# Fitting a helical minibinder to a WYL domain protein

A binder must cover nonpolar surface without stranding the polar groups around it. The site on this WYL domain-containing protein from Sphingomonadaceae posed that problem across a helix, a strand and nearby loops, where aliphatic and aromatic side chains lay among charged ones.

Target sequence: MTDAKIILQAIANNQCIVVTYNRMQLKLAPHILYSRHGAPFLDAVAVEREGKELSDPRLGTFKLAGLQDVAIIERSFKFMIGFDASDPKYAEAPAD

Starting binder: YKFTEEEKAVFRGGFAVAVLDAPEVKDRYLKMSSAEKSAFIREELDILGGFAEARSKKGPVSVDELVDFFVAANDEWVRRNQ

Co-folded model of the target and the binder:
């Protein structure tokens, strides 16, 4: 199963994922997959970095090509307050 | 159970990203009939490990309704990403 399919399944089931990103292990609450400039991206909230809980949730942007070792973990999440899946950011840029 | 507008927004593009991630898959999808597209999406839902089952825990859901939604979402995504 591709990383994109693993991430989509995690989003559908409100499950966190673990990844290696910039040589760091992160646990993410994945929010939305989308295309930008023909490449797949993930917006997610980092909940843990290198085994340490993060207390300041912020929605981050991750290029899928930069993620390694993607796996679903036994940790649930709720979508971040104020997350807007209808934001034009998540649609492809207009043709012009 | 039916997708809320928020759920539709979350999954509309992401399903296509996950399912049509290879150019050869996208090219085949573009040549499919409506019936072939529906069958393709149904198979991909099965492969995603019970995506439809996870959604049905919020109430009754028709797999046919999920297939119809994702066919429309994939069609729109392909038009935008040609």
């Amino acid at each position: 199963m591709t990383d994109a399919k693993i991430i989509l399944q995690a989003i559908a089931n409100n499950q966190c994922i673990v990844v290696t990103y910039n040589r760091m292990q992160l646990k993410l609450a994945p929010h939305i997959l989308y295309s930008r400039h023909g490449a797949p991206f993930l917006d997610a909230v980092a909940v843990e970095r290198e085994g340490k809980e993060l207390s300041d949730p912020r929605l981050g942007t991750f290029k899928l090509a930069g993620l390694q070792d993607v796996a679903i973990i036994e940790r649930s999440f709720k979508f971040m307050i104020g997350f807007d899946a209808s934001d034009p950011k998540y649609a492809e840029a207009p043709a012009d | 159970y039916k997708f809320t507008e928020e759920e539709k927004a979350v999954f509309r593009g992401g399903f296509a990203v996950a399912v049509l991630d290879a150019p050869e898959v996208k090219d085949r999808y573009l040549k499919m009939s409506s019936a072939e597209k529906s069958a393709f999406i149904r198979e991909e839902l099965d492969i995603l490990g019970g995506f439809a089952e996870a959604r049905s825990k919020k109430g009754p859901v028709s797999v046919d309704e999920l297939v119809d939604f994702f066919v429309a979402a994939n069609d729109e995504w392909v038009r935008r990403n040609q």

All structures were computed, and each effect on binding was judged from a prediction model's assessment of the interface, not measured.

Initially, the binder's first helix lay against target Leu8, Ala12, Tyr34 and Ala85, while its third reached target Lys5 and its fifth target Ser35 and Glu92. Each mutant was made from the best design so far, called the parent. Residues below are the binder's unless assigned to the target.

## Isoleucine 41 to valine, asparagine 81 to tyrosine

Ile41 in helix 3 had no steady target contact, and Asn81 in helix 5 grazed target Ser35 and Glu92. The mutant scored above the starting design and became the parent. Tyr81 packed against target Ser35, Gly38 and Glu92, hydrogen bonding to the last. Its long, hydroxyl-tipped side chain probably helped, although Val41 may have contributed indirectly.

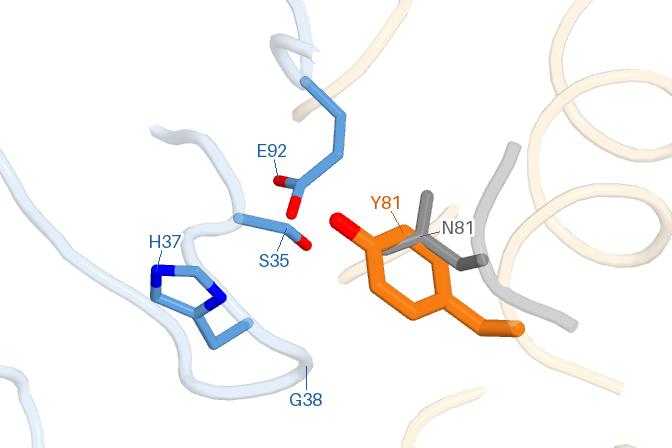
Asparagine 81 to tyrosine beside target Ser35, Gly38 and Glu92, with the old side chain gray, the new orange and target residues blue. In every panel, a dashed line is a polar contact in that particular model; only those that persist from model to model count as bonds in the text.

## Glycine 50 to alanine, phenylalanine 69 to aspartate, tyrosine 81 to asparagine

Gly50 brushed target Asn13, Phe69 lay outside the interface, and Tyr81 bonded to target Glu92. Together the edits were computed to be unfavorable. That bond disappeared, as did the backbone hydrogen bond between Gly14 and target Leu33. A charge replacing Phe69 may also have disturbed the fold.

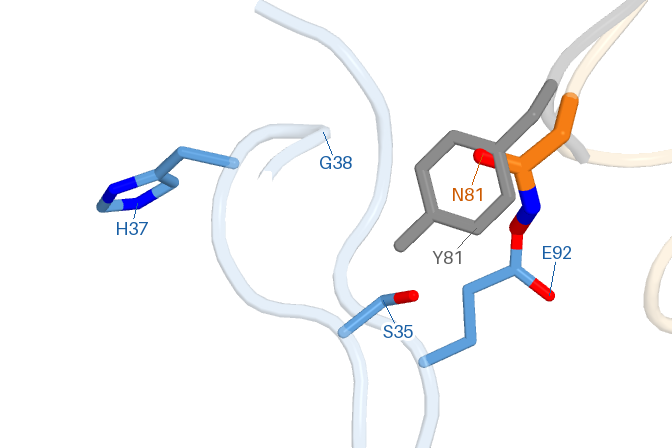
Tyrosine 81 to asparagine near target Ser35 and Glu92.

## Glutamate 6 to leucine, arginine 55 to tyrosine

Glu6 in helix 1 skimmed target Phe83 and Ala85, while Arg55 had no steady partner. This mutant scored below the parent. Leu6 settled against target Phe79 and Phe83, but Gly14 lost its backbone bond, perhaps outweighing the new nonpolar contact.

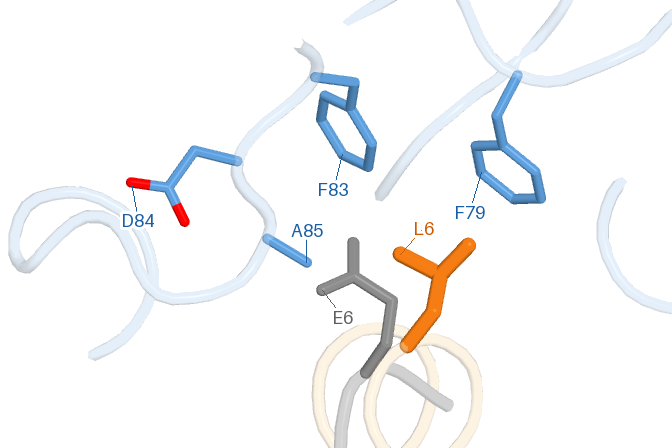
Glutamate 6 to leucine beside target Phe79 and Phe83.

## Glycine 14 to alanine, tyrosine 81 to asparagine

Gly14 bonded to the backbone of target Leu33, and Tyr81 to target Glu92. The mutant was expected to be a weaker binder. Both hydrogen bonds were lost. Ala14 rested against target Leu33 instead, suggesting that even a methyl group held helix and strand apart.

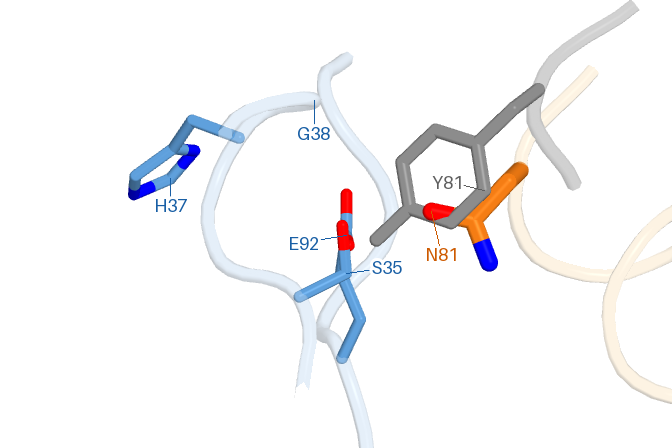
Tyrosine 81 to asparagine with target Ser35, Gly38 and Glu92.

## Glutamate 44 to tryptophan, isoleucine 47 to glutamine, leucine 48 to methionine, tyrosine 81 to histidine

In helix 3, Glu44 formed a salt bridge with target Lys5, and Ile47 and Leu48 covered target Leu8. Tyr81 held target Glu92. The combination scored below the parent. Trp44 traded the charge pair for packing, Gln47 lost contact, and His81 retained only target Glu92. Any of these losses could have mattered.

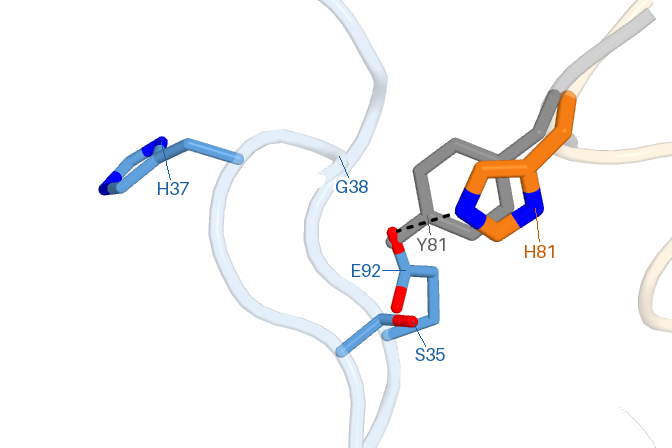
Tyrosine 81 to histidine near target Ser35 and Glu92.

## Glutamate 44 to serine, leucine 48 to glutamine

Glu44 paired with target Lys5, and Leu48 touched target Leu8. The edits were computed to be strongly unfavorable, and the binder could not be placed reliably. Removing a charge pair and a nonpolar contact together plausibly loosened helix 3 from the target.

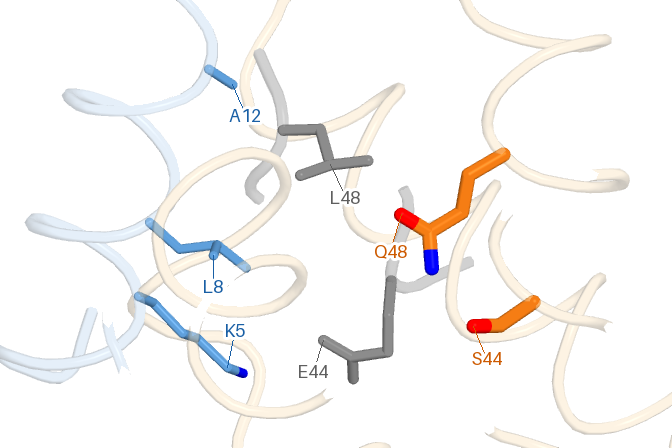
Leucine 48 to glutamine and glutamate 44 to serine, overlaid on the parent's pose near target Lys5, Leu8 and Ala12.

## Glutamate 6 to threonine, glutamate 44 to glutamine, arginine 80 to leucine, tyrosine 81 to asparagine

Glu6 and Arg80 made glancing contacts, whereas Glu44 engaged target Lys5 and Tyr81 target Glu92. Weaker binding was predicted. Gln44 still hydrogen bonded to target Lys5, but the bonds from Gly14, Trp77 and position 81 vanished, which probably contributed.

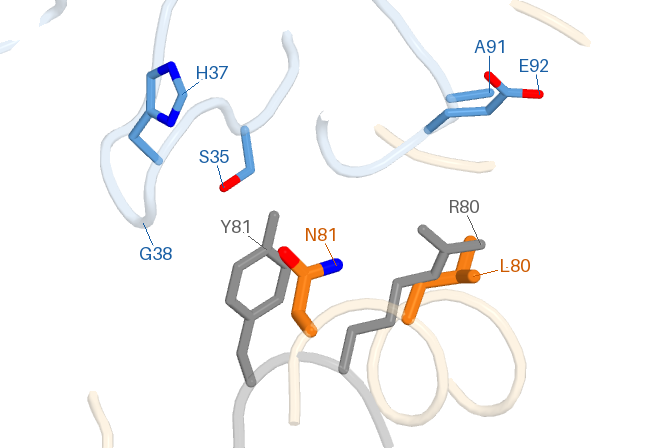
Tyrosine 81 to asparagine and arginine 80 to leucine near target Ser35, Ala91 and Glu92.

## Glycine 14 to leucine, glycine 49 to tyrosine

Gly14 met the backbone of target Leu33, and Gly49, in a loop, grazed target Asn13. The mutant scored far below the parent. No dependable arrangement emerged, possibly because one or both positions lacked room for a large side chain.

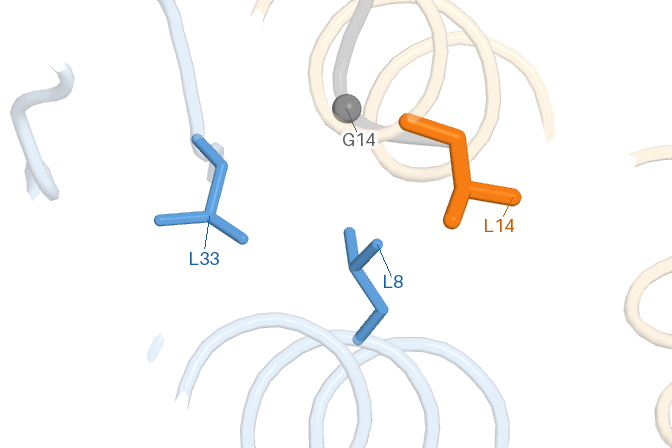
Glycine 14 to leucine beside target Leu8 and Leu33.

## Alanine 9 to valine, phenylalanine 51 to valine, arginine 55 to isoleucine

Ala9 touched target Ala85. In helix 4, Phe51 covered target Ala12, and Arg55 made no lasting contact. These edits were computed to be unfavorable. Val9 kept its partner and Val51 reached target Leu8, Gln9 and Ala12, so the contacts did not readily explain the decline.

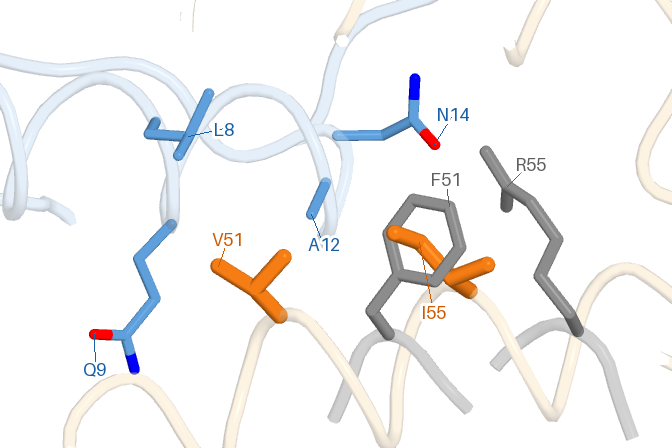
Phenylalanine 51 to valine and arginine 55 to isoleucine near target Leu8, Gln9 and Ala12.

## Glycine 13 to alanine, lysine 26 to arginine, alanine 52 to valine, arginine 80 to leucine

Gly13 brushed target Leu33 and Arg80 target Glu92, while Lys26 and Ala52 lay off the interface. The mutant scored above the parent, and all four edits were carried forward. Ala13 packed against target Tyr34, and Leu80 against target Glu92 and Pro94. These modest nonpolar additions probably helped, as might alanine's preference for helices, but no edit was tested alone.

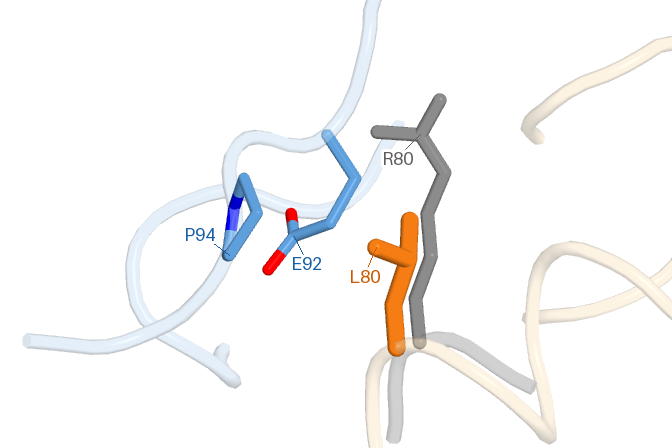
Arginine 80 to leucine beside target Glu92 and Pro94.

## Glutamate 6 to lysine, phenylalanine 11 to tryptophan, phenylalanine 15 to tyrosine

Glu6 skimmed target Ala85. Both phenylalanines covered target Leu8, with Phe11 also reaching target Ile11 and Ala12. The mutant was expected to be a much weaker binder. Although Lys6 gained packing, Trp11 lost target Ile11 and Tyr15 scarcely met target Leu8. Larger, more polar rings may have fitted this nonpolar patch poorly.

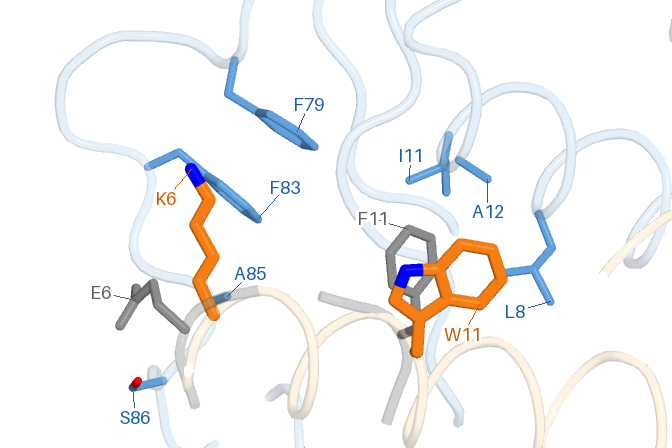
Phenylalanine 11 to tryptophan and glutamate 6 to lysine with target Leu8, Ile11, Phe79 and Phe83.

## Valine 10 to leucine, phenylalanine 11 to tyrosine, alanine 13 to leucine, tyrosine 81 to histidine

The old residues' partners included target Phe79, Leu8, Tyr34 and Glu92, respectively. This set scored far below the parent. Both leucines reached more target residues and Tyr11 kept its partners, so the contacts offered little explanation. Crowding along helix 1 or a buried hydroxyl was possible.

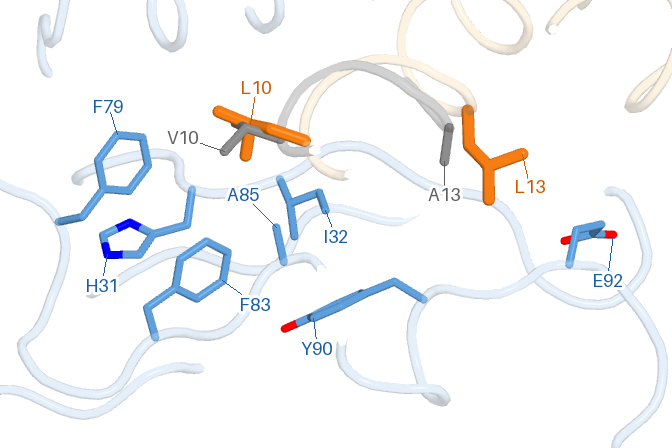
Valine 10 to leucine and alanine 13 to leucine near target Ile32, Phe79 and Glu92.

## Glycine 14 to alanine, glutamate 44 to phenylalanine, phenylalanine 51 to arginine, tyrosine 81 to asparagine

These positions engaged target Leu33, Lys5, Ala12 and Glu92, respectively. Their replacement was computed to be highly unfavorable. The binder adopted another pose, with Ala14 against target Leu8 and the other three lacking steady contacts, presumably because several anchors changed at once.

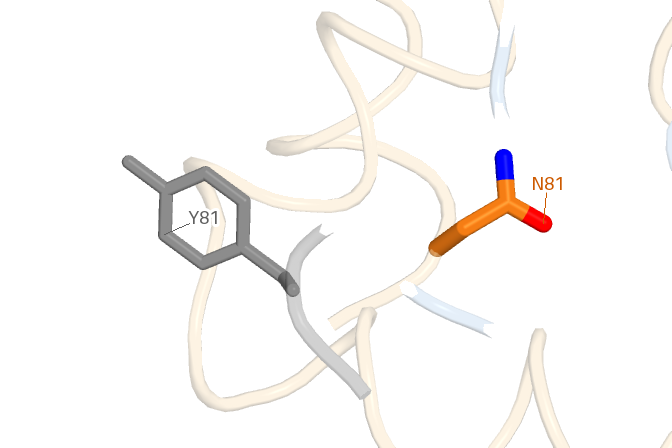
Tyrosine 81 to asparagine, with the parent overlaid on the mutant's pose and no target residue close enough to draw.

## Glutamate 44 to methionine, aspartate 46 to glutamate, phenylalanine 51 to lysine, phenylalanine 69 to aspartate

Glu44 paired with target Lys5 and Phe51 covered target Ala12, while Asp46 and Phe69 had no steady partners. Much weaker binding was predicted. The salt bridge disappeared and Lys51 merely grazed target Asn13. Exchanging aromatic rings for charges may have harmed both interface and fold.

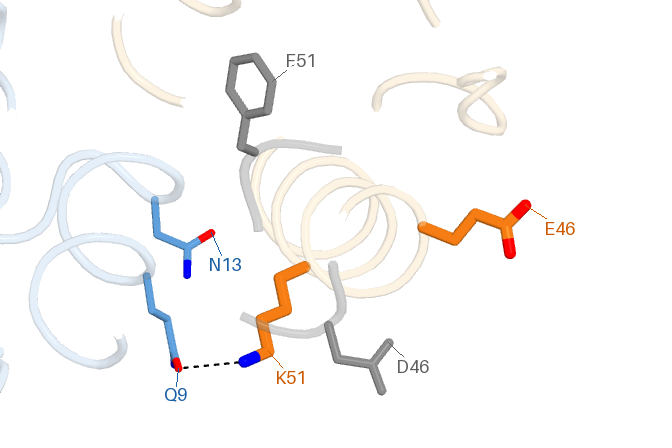
Phenylalanine 51 to lysine and aspartate 46 to glutamate near target Gln9 and Asn13, with the parent overlaid on the mutant's pose.

## Alanine 9 to leucine, phenylalanine 15 to glutamine

Ala9 rested on target Ala85, and Phe15 on target Leu8. The mutant scored far below the parent, and its placement was uncertain. Leucine may have crowded the target loop, or glutamine may have covered the nonpolar helix poorly.

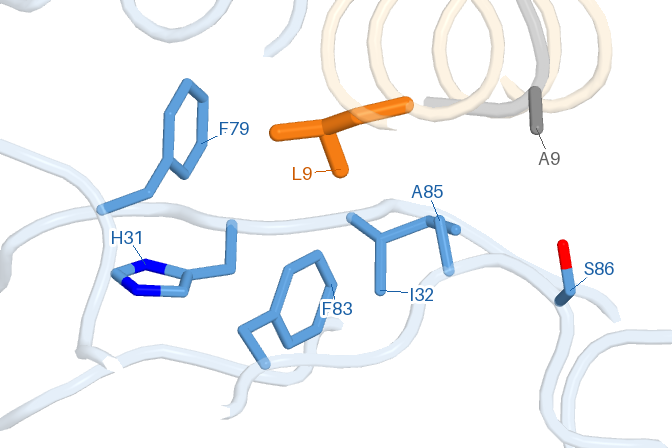
Alanine 9 to leucine near target Ile32, Phe83 and Ala85.

## Glutamate 6 to methionine, glycine 14 to aspartate, tyrosine 81 to tryptophan

Glu6 brushed target Ala85, Gly14 bonded to target Leu33, and Tyr81 lay against target Gly38 and Glu92. The edits were computed to be strongly unfavorable, leaving no trustworthy pose. A carboxylate forced against the target strand was one plausible cause.

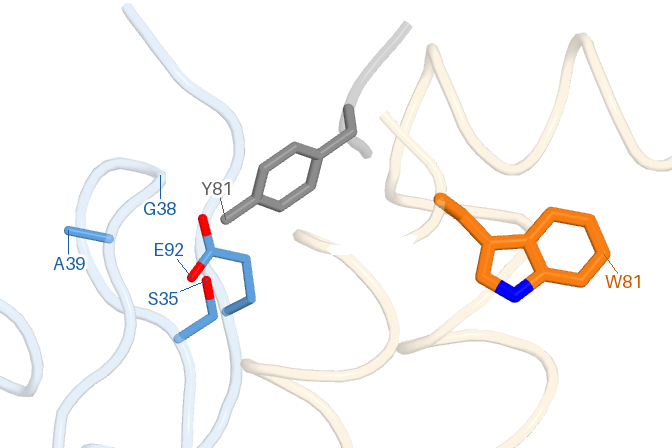
Tyrosine 81 to tryptophan, overlaid on the parent's pose beside target Gly38 and Glu92.

## Glycine 14 to leucine, valine 17 to tryptophan, phenylalanine 51 to tyrosine, tryptophan 77 to serine

Gly14 and Val17 lay along the target strand at Leu33, Phe51 met target Ala12, and Trp77 skimmed target Ser35. The mutant was expected to bind far more weakly and could not be positioned with confidence. Bulk at positions 14 and 17 probably obstructed the approach to the strand.

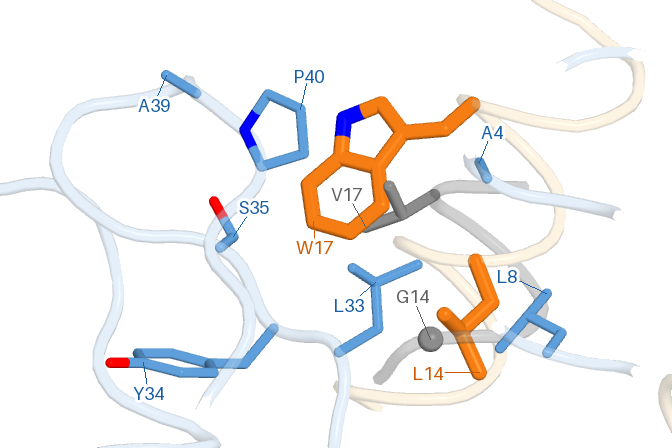
Valine 17 to tryptophan and glycine 14 to leucine near target Leu8, Leu33 and Tyr34.

## Valine 10 to threonine, alanine 18 to valine, leucine 48 to isoleucine, leucine 80 to phenylalanine

Val10 touched target Phe79, Ala18 and Leu48 the target helix around Leu8, and Leu80 target Glu92 and Pro94. The mutant scored about level with the parent, which was retained. The new side chains kept most partners, and added contacts from Glu6 may have offset losses that included the Glu44 salt bridge.

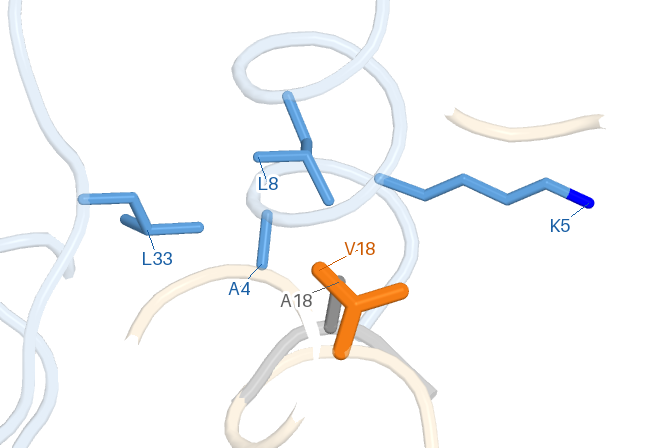
Alanine 18 to valine beside target Ala4, Lys5 and Leu8.

## Leucine 30 to lysine, phenylalanine 70 to methionine, asparagine 74 to phenylalanine

Leu30 in helix 2 and Phe70 and Asn74 in helix 5 had no steady target contacts. The mutant scored above the parent, and its edits were kept. The replacements also stayed off the interface, but Val10 and Ala13 gained target Ile32, while Phe11 lost target Leu8 and Ile11. Repacking within the binder may have adjusted how helix 1 sat.

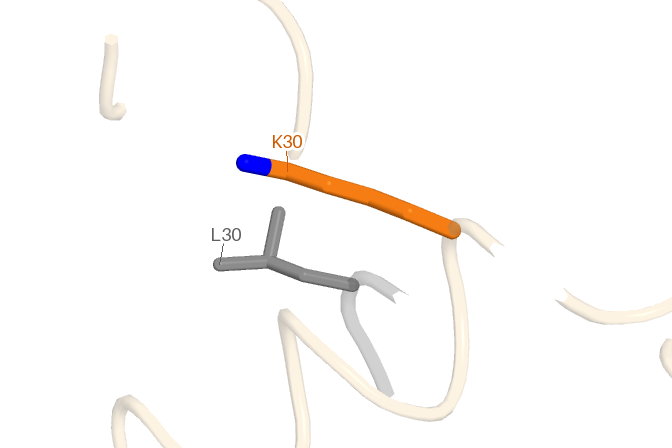
Leucine 30 to lysine, with no target residue close enough to draw.

## The final design and what the predictions favored

This last mutant was the best overall, scoring far above the start with a confidently predicted interface. It carried Ala13, Arg26, Lys30, Val41, Val52, Met70, Phe74, Leu80 and Tyr81.

Final binder: YKFTEEEKAVFRAGFAVAVLDAPEVRDRYKKMSSAEKSAFVREELDILGGFVEARSKKGPVSVDELVDFMVAAFDEWVRLYQ

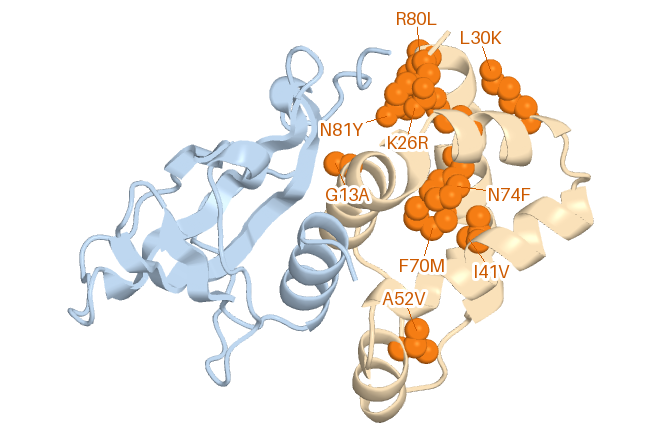
The final complex, with the target pale blue, the binder pale orange and side chains that differ from the start as orange spheres.

Because edits always came in groups, preferences at single positions remained inferences. The predictions favored small residues where helix 1 met the target's strand and loop: Ala9, Val10, Ala13, Val17 and especially Gly14, whose backbone bonded to target Leu33. They favored nonpolar cover for the target helix around Leu8 and Ala12, supplied by Phe11, Phe15, Ile47, Leu48 and Phe51.

At the rim, the best design placed aromatic or aliphatic side chains, Trp77, Leu80 and Tyr81, on the target loop from Ala91 to Pro94, and paired Arg26 with target Asp96. The Glu44 salt bridge was absent from that design and so appeared dispensable. The predictions argued against any side chain at position 14, much added bulk along the strand, and more polar replacements for the residues covering the target helix.